# Substitutions in a nanobody directed at a SmpA/OmlA domain

The nanobody covers a surface made mostly of β-strands and their adjoining loops, where aliphatic side chains and an exposed tyrosine lie among polar and charged residues. This surface belongs to a SmpA/OmlA domain-containing lipoprotein from *Magnetospirillum* sp. 64-120. Every structure described here, and every gain, loss or lack of change in binding, is computed rather than measured.

Target sequence: MDTPADSASPPTAPDAVKPPPPPRPATPVPARVDPARLQGISGEQAVAMLGRPQADEPQQLGRLWRWRKGACVLTLALYPEVQGGGLRVVASDFTGTSDPGACLGAMTRPGAGDGR

Starting nanobody: QVQLQESGGGLVQAGGSLRLSCAVSGSISDFQVLDWYRQAPGKQRELVASLLLGRYANYADSVKGRFTITRDNAKNTVYLQMNSLKPEDTAVYYCHAIFLHGGRIRDIEQYWGQGTQVTVSS

In silico complex, binder last:
């Protein structure tokens, strides 16, 4: 133990003191949206709420629309109305999540859930 | 396996009424779409009435105001009440249903009845 002054670690410990990582993003967690709100909406209301579907496939006499956010996939089945007025959601299904309400909230466009 | 069976067809004079029934094996509340189609001789099959989600009734313009689609969950039956019948309503009428098999969208299945004849004489 011979030369404390000579072996004094450089007081350059500033490089050993890393700033803490930045706080988590300040982005608020999206509010939950009740999946029951999907029941019976029109195709136009679905697009207003969720944006254009990322997949749109024919299925029997209707269509399947899909949206993905992270691991969560929302699938809507839509059936045409007789009056030629468009499509109506007749079924919905979530995969890849244990919390469909949180998933739908994350998918919902800002302001879309207040009546559009 | 789901089966649909129509009944209540027959011969009726113009201006008369008929009620068609479609008995559904299984629980009718499981069906997202319950329809009536008809096919006249030499014509394509056409959708005349639809009941979506047990709530949203829709009708072709040619029958609107004269026909009413309803269901009875306790009897597992969908009905088509046809009033003010015209010779143009002469057709085979088909019950049609769509449901989620096992609760999954990719297992959506469609079913047709065998049809019941409606003949409206002038």
């Amino acid at each position: 133990m011979d030369t404390p002054a000579d072996s004094a670690s450089p007081p350059t410990a500033p490089d050993a003191v890393k700033p803490p990582p930045p706080p988590r993003p300040a982005t608020p967690v999206p509010a939950r949206v009740d999946p029951a709100r999907l029941q019976g909406i029109s195709g136009e209301q679905a697009v207003a709420m969720l944006g254009r579907p990322q997949a749109d496939e024919p299925q029997q006499l209707g269509r399947l629309w899909r949206w993905r956010k992270g691991a969560c996939v929302l699938t809507l089945a839509l059936y045409p109305e007789v009056q030629g007025g468009g499509l109506r959601v007749v079924a919905s299904d979530f995969t890849g999540t244990s919390d469909p309400g949180a998933c739908l909230g994350a998918m919902t466009r800002p302001g879309a859930g207040d009546g559009r | 396996q789901v089966q649909l069976q129509e009944s209540g067809g027959g011969l009726v004079q113009a201006g008369g009424s008929l009620r068609l029934s479609c008995a559904v094996s299984g629980s009718i509340s499981d069906f997202q779409v319950l329809d009536w189609y008809r096919q006249a001789p030499g014509k394509q099959r056409e959708l005349v009435a639809s009941l979506l989600l047990g709530r949203y009734a829709n009708y072709a313009d040619s029958v609107k105001g004269r026909f009413t689609i309803t269901r009875d969950n306790a009897k597992n039956t969908v009905y088509l009440q046809m009033n003010s019948l015209k010779p143009e309503d002469t057709a085979v009428y088909y019950c049609h249903a769509i449901f989620l098999h096992g609760g999954r969208i990719r297992d959506i299945e469609q079913y047709w009845g065998q049809g019941t004849q409606v003949t409206v004489s002038s």

Residues are numbered sequentially along each chain, without an antibody numbering scheme. Substitutions are always in the binder, and each variant is built from, and compared with, the best design so far.

At the outset, the binder's CDR1 lies against target Tyr79 and Val90, and its CDR2 reaches target Gln39, Gly40, Val82, Arg88 and Val90. CDR3 extends across the strands bearing target Leu64, Thr75 and Ala91. Binder Asp35 and Tyr37 form hydrogen bonds with target Tyr79.

## Variant 1: p.Asn58Val + p.Ile108Val

Predicted binding is weaker with this pair. In the starting design, binder Asn58 in CDR2 rests against target Val82, while Ile108 in CDR3 only grazes target Gln60, Leu64 and Ala77. The variant cannot be placed reliably, so its contacts are unknown. Valine removes a polar amide at one position and shortens a hydrophobic side chain at the other, and either change could be responsible.

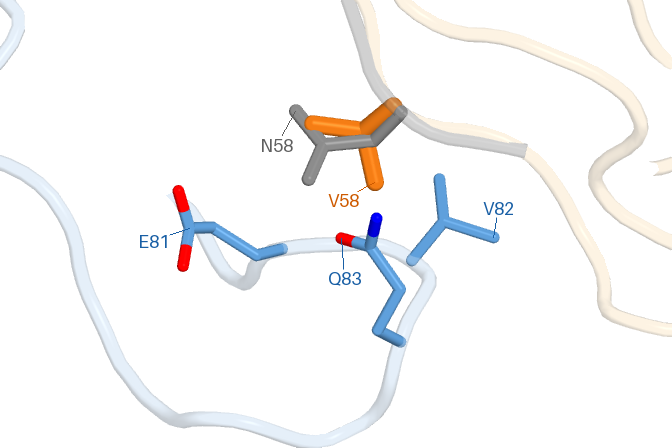
Substitution p.Asn58Val, laid onto the earlier pose near target Glu81, Val82 and Gln83, with the old side chain gray, the new one orange and target residues blue. Each close-up shows one of several predicted models, with close polar atoms joined by dashes; some don't hold up in repeat predictions, and the text doesn't count them.

## Variant 2: p.Asn58Tyr + p.Ile108Gln

This combination lowers predicted affinity, and the model settles on no dependable complex. A large aromatic ring may be hard to accommodate where Asn58 meets target Val82. However, glutamine also makes position 108 polar, and the two effects cannot be separated.

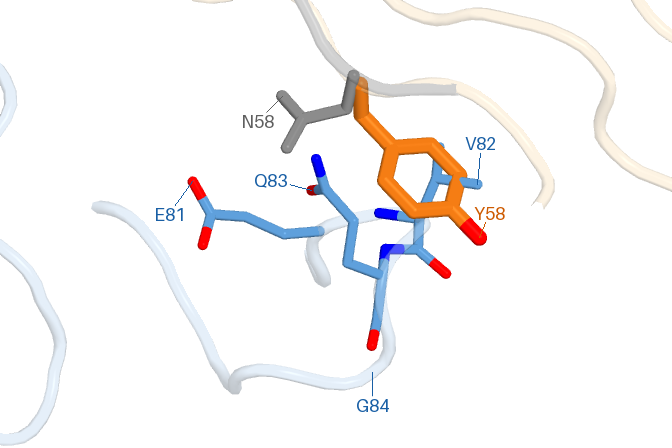
Substitution p.Asn58Tyr, overlaid on the earlier pose beside target Glu81, Val82, Gln83 and Gly84.

## Variant 3: p.Gly54Tyr + p.Ile98Val

Predicted affinity is essentially unchanged. Position 54 in CDR2 makes no consistent contact with the target as either glycine or tyrosine. In CDR3, Ile98 lies against target Tyr79, whereas valine, one carbon smaller, only brushes it. Neither the added ring nor the looser contact appears to matter much in this pairing, and the starting design is kept.

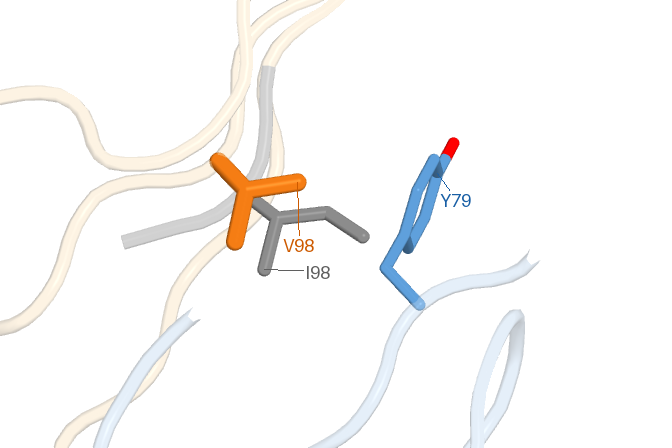
Substitution p.Ile98Val beside target Tyr79.

## Variant 4: p.Asn58Arg

On its own, this substitution weakens predicted binding. Asn58 contacts target Val82, but no trustworthy arrangement emerges for the long, positively charged arginine. This variant isolates position 58 as sensitive. Together with the valine and tyrosine variants, it suggests that the site suits a compact, polar side chain.

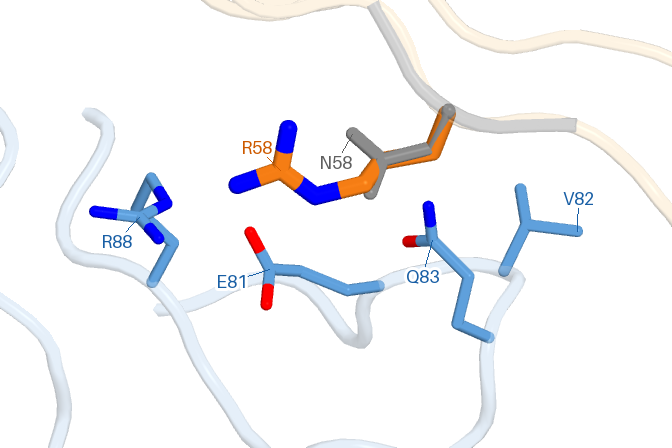
Substitution p.Asn58Arg, superposed on the earlier pose with target Glu81, Val82, Gln83 and Arg88.

## Variant 5: p.Tyr56Ser

Predicted binding stays about the same. The ring of Tyr56 in CDR2 covers target Gly40, and the much smaller serine has no lasting contact. Binder Leu53 also loses its contact with target Val90, while binder Arg55 gains a hydrogen bond to the Gly40 backbone. That bond may offset the lost packing.

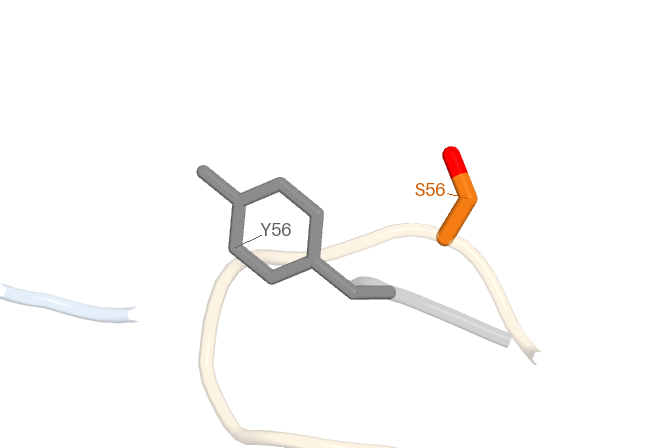
Substitution p.Tyr56Ser, with the old binder laid onto the new pose and no target residue near enough to be drawn.

## Variant 6: p.Ser50Thr

The change is neutral for predicted affinity. Ser50 in CDR2 lies at the edge of contact with target Tyr79 and Val82. Threonine keeps the hydroxyl and adds a methyl group, and it sits more firmly against Val82. This suits a hydrophobic neighbor but brings no discernible benefit, so serine stays.

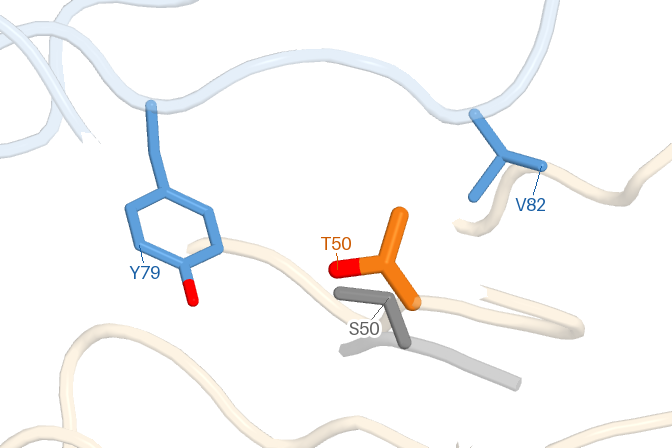
Substitution p.Ser50Thr near target Tyr79 and Val82.

## Variant 7: p.Tyr56Lys

Lysine leaves predicted binding much as it was. The flexible, charged side chain finds no steady partner to replace tyrosine's contact with target Gly40, and binder Leu53 again loses target Val90. Since both serine and lysine are tolerated, the ring seems dispensable in this background. The starting design remains the best design so far.

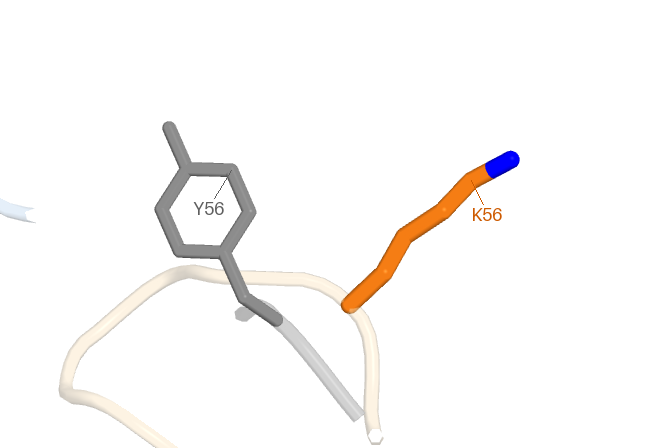
Substitution p.Tyr56Lys, with the old binder overlaid on the new pose and no target residue within drawing range.

## Variant 8: p.Val33Tyr

Predicted affinity falls. Val33 in CDR1 fits against target Tyr79 and Val90, a largely hydrophobic setting well matched to a short, branched side chain. With tyrosine, the binder's position becomes uncertain. A plausible explanation is that the ring needs more room than this site offers.

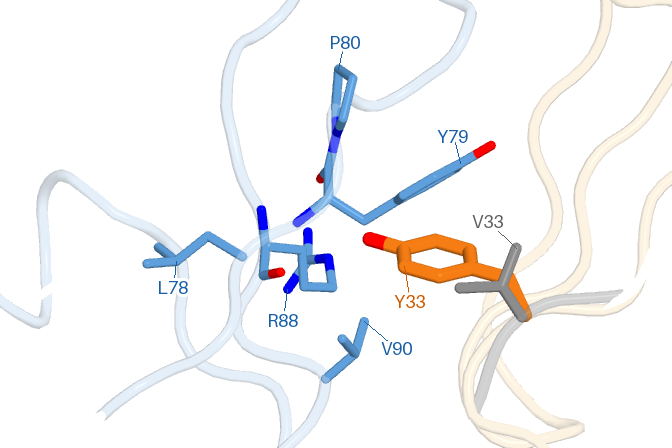
Substitution p.Val33Tyr, laid onto the earlier pose among target Tyr79, Pro80, Arg88 and Val90.

## Variant 9: p.Ile105Val

Predicted binding is stronger. Ile105 in CDR3 occupies a patch formed by target Leu64, Thr75, Leu76, Ala91, Ser92 and Asp93. Valine keeps most of these neighbors, exchanges Leu76 for Ala77, and makes a hydrogen bond from its own backbone to target Gln59. Elsewhere, binder Asn58 gains a hydrogen bond to the backbone of target Val82, and binder Ile108 closes against target Gln60.

The smaller side chain probably lets the loop seat more closely while preserving hydrophobic contact. This variant becomes the best design so far.

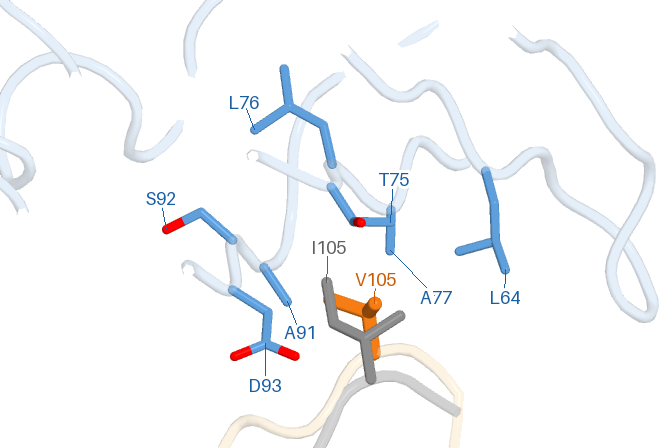
Substitution p.Ile105Val amid target Leu64, Thr75, Leu76, Ala77, Ala91, Ser92 and Asp93.

## Variant 10: p.Tyr59Phe

There is no appreciable change in predicted affinity. Tyr59 in CDR2 skims target Val82 and Gln83. Phenylalanine lacks the hydroxyl, and its backbone forms a hydrogen bond with Gln83. An extra hydrogen bond in a model need not improve a design, and this substitution is not retained.

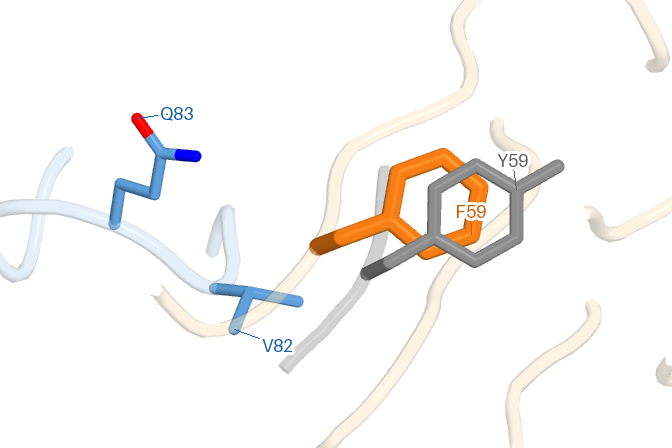
Substitution p.Tyr59Phe next to target Val82 and Gln83.

## Variant 11: p.Val105Asn

Asparagine gives weaker predicted binding. Val105 fills the patch around target Leu64, Ala77 and Ala91 and bonds through its backbone to Gln59, but the variant has no well-defined binding mode. Asparagine is similar in size, so polarity is the likelier problem. Burying an amide is costly unless it finds suitable hydrogen-bond partners.

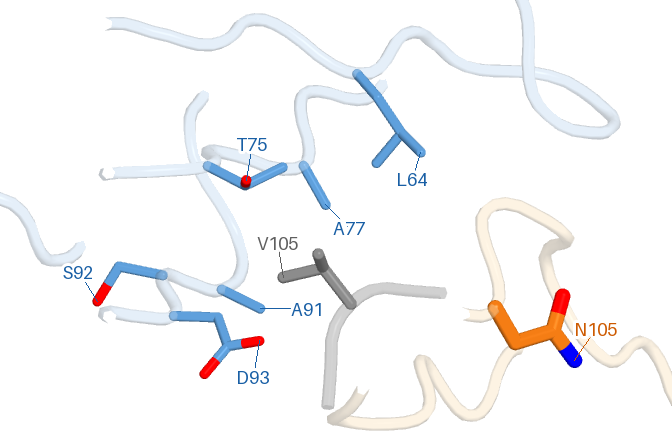
Substitution p.Val105Asn, overlaid on the earlier pose with target Leu64, Thr75, Ala77, Ala91, Ser92 and Asp93.

## Variant 12: p.Leu53Trp

This variant has lower predicted affinity. Leu53 in CDR2 nestles against target Gln39 and Val90, whereas tryptophan leaves the placement of the binder in doubt. Both side chains are hydrophobic, which points to the size or rigid shape of the indole as the possible difficulty.

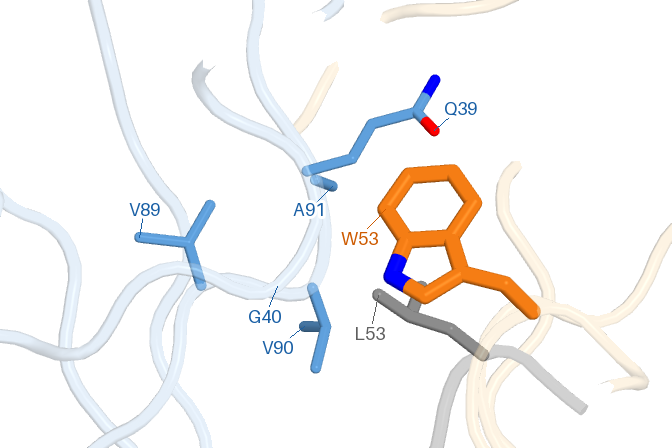
Substitution p.Leu53Trp near target Gln39, Gly40, Val89, Val90 and Ala91.

## Variant 13: p.Arg106Ile + p.Ile108Leu

Together, these CDR3 substitutions leave predicted binding about level. Arg106 forms a salt bridge with target Glu57 and leans on Leu64, but it also lies near the like-charged target Arg66. Isoleucine makes no persistent contact. At position 108, isoleucine meets target Gln59 and Gln60, whereas leucine only grazes Ala77.

The backbone bond from binder Val105 to Gln59 disappears, while binder Leu52 gains contact with target Tyr79 and binder Ile98 with target Leu61. New packing and relief of charge repulsion may balance the losses. Neither substitution is carried forward.

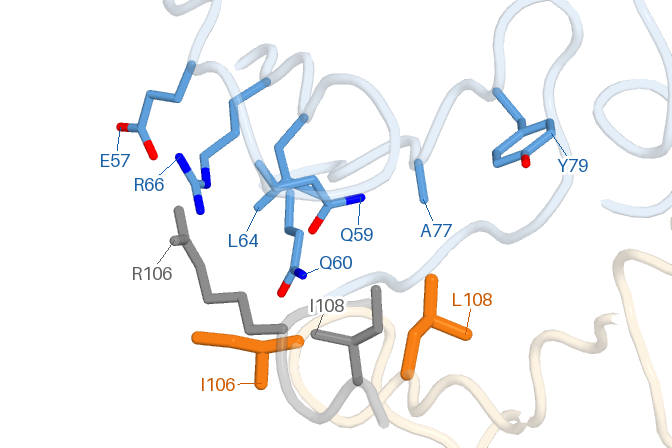
Substitutions p.Arg106Ile + p.Ile108Leu with target Glu57, Gln59, Gln60, Leu64, Arg66, Ala77 and Tyr79.

## Variant 14: p.Val105Asn + p.Gln110His

Predicted affinity is much lower, and no reliable complex is obtained. Asparagine again replaces valine in the patch around target Leu64, while histidine replaces a CDR3 glutamine that lightly touches target Gln60 and Leu61. The drop exceeds that for p.Val105Asn alone, so histidine may add a penalty, although the slight contacts of Gln110 do not explain why.

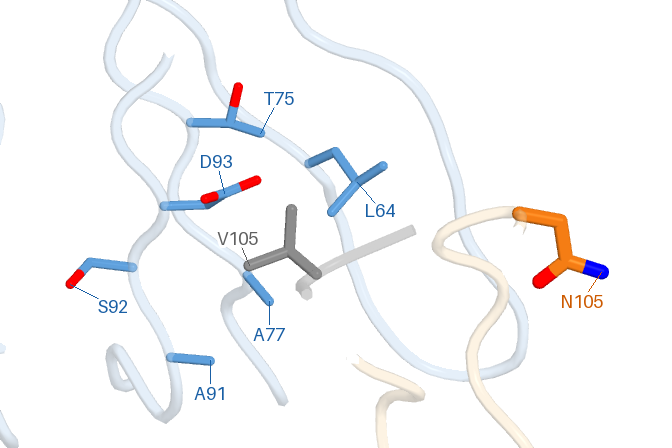
Substitution p.Val105Asn, superposed on the earlier pose among target Leu64, Thr75, Ala77, Ala91, Ser92 and Asp93.

## Variant 15: p.Gly103Arg

Predicted binding holds steady. Gly103 in CDR3 has only marginal contact with target Ser92 and Asp93. Arginine could in principle pair with the aspartate, but it merely brushes that residue and forms no salt bridge. Binder Gln110 gains a hydrogen bond to target Gln60 without an overall benefit, and glycine is kept.

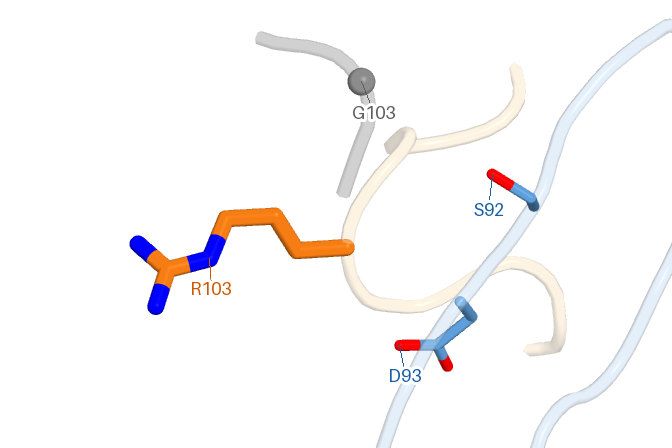
Substitution p.Gly103Arg, with the old binder laid onto the new pose near target Ser92 and Asp93.

## Variant 16: p.Tyr56Phe + p.Asn58Ser

Predicted binding is much stronger with this CDR2 pair. Phe56 lies against target Gly40 and Arg88, as Tyr56 does in the best design so far. Ser58 likewise preserves asparagine's contacts with target Glu81 and Val82, including the hydrogen bond to the Val82 backbone. The new contacts appear elsewhere: framework Asp61 of the binder meets target Gln83, and binder Gln110 forms a hydrogen bond with target Gln60.

The same partners are thus engaged by slightly smaller side chains, which may permit a closer fit. The contacts do not fully explain so large a gain, and neither substitution can be credited alone. Both join Val105 in the best design so far.

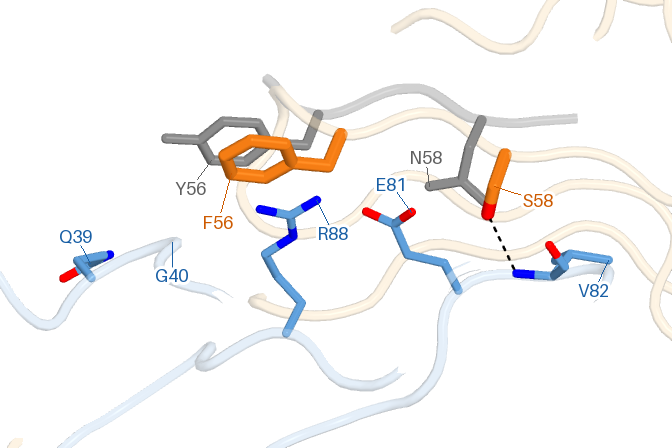
Substitutions p.Tyr56Phe + p.Asn58Ser with target Gln39, Gly40, Glu81, Val82 and Arg88.

## Variant 17: p.Leu100Ile

Predicted affinity is higher. Leu100 in CDR3 makes glancing contact with target Gln59, Ala77, Tyr79, Val90 and Ala91, whereas isoleucine settles against Ala91. The two side chains are isomers, so the advantage probably comes from shape: branching nearer the backbone may put hydrophobic bulk where the small alanine leaves room. The substitution is retained.

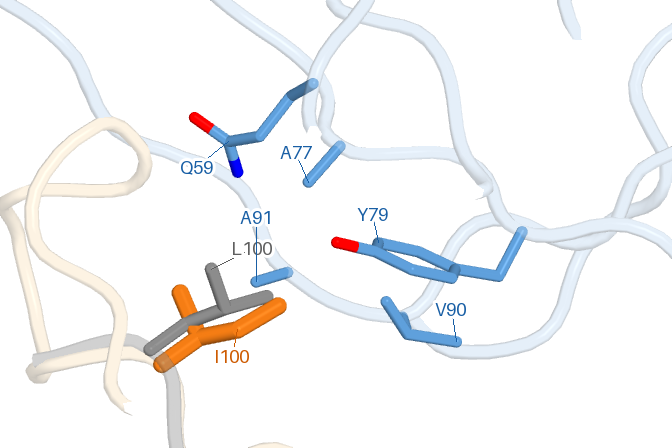
Substitution p.Leu100Ile among target Gln59, Ala77, Tyr79, Val90 and Ala91.

## The resulting design

The best design overall carries p.Tyr56Phe + p.Asn58Ser + p.Leu100Ile + p.Ile105Val. Its predicted binding is much stronger than that of the starting nanobody, and its interface is modelled with confidence.

Final sequence: QVQLQESGGGLVQAGGSLRLSCAVSGSISDFQVLDWYRQAPGKQRELVASLLLGRFASYADSVKGRFTITRDNAKNTVYLQMNSLKPEDTAVYYCHAIFIHGGRVRDIEQYWGQGTQVTVSS

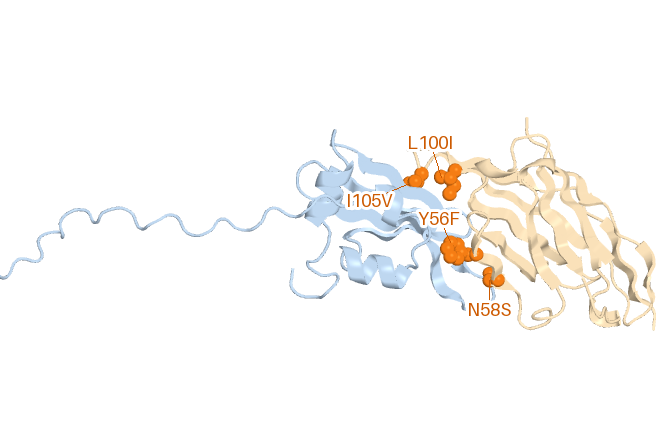
The whole final complex, with the target pale blue, the binder pale orange and side chains that differ from the start as orange spheres.

## What this target wants from a binder

In CDR3, the predictions favor compact, branched hydrophobic side chains. Valine at position 105 fits the patch around target Leu64, Thr75, Ala77 and Ala91, and in the final model its backbone bonds to target Gln59 and Asp93. Isoleucine is preferred to leucine at position 100, against target Ala91. Binder Arg106 supplies a salt bridge to target Glu57, although it appears replaceable when position 108 also changes.

Target Tyr79 and Val90 are met by the aliphatic binder residues Val33, Leu52, Leu53 and Ile98. Along the target's Glu81–Gln83 segment, the predictions favor a small polar residue at binder position 58 that can bond to the Val82 backbone. The best combination is serine there with phenylalanine at position 56, against target Gly40 and Arg88.

The substitutions to avoid, on these predictions, are tyrosine at 33, tryptophan at 53, arginine at 58 and asparagine at 105. Valine and tyrosine at 58 are also suspect, though each appears only in a pair. The changes tried at 50, 54, 59 and 103 are tolerated but offer no gain. Overall, the predictions favor small adjustments to the shape of existing contacts over added bulk or charge.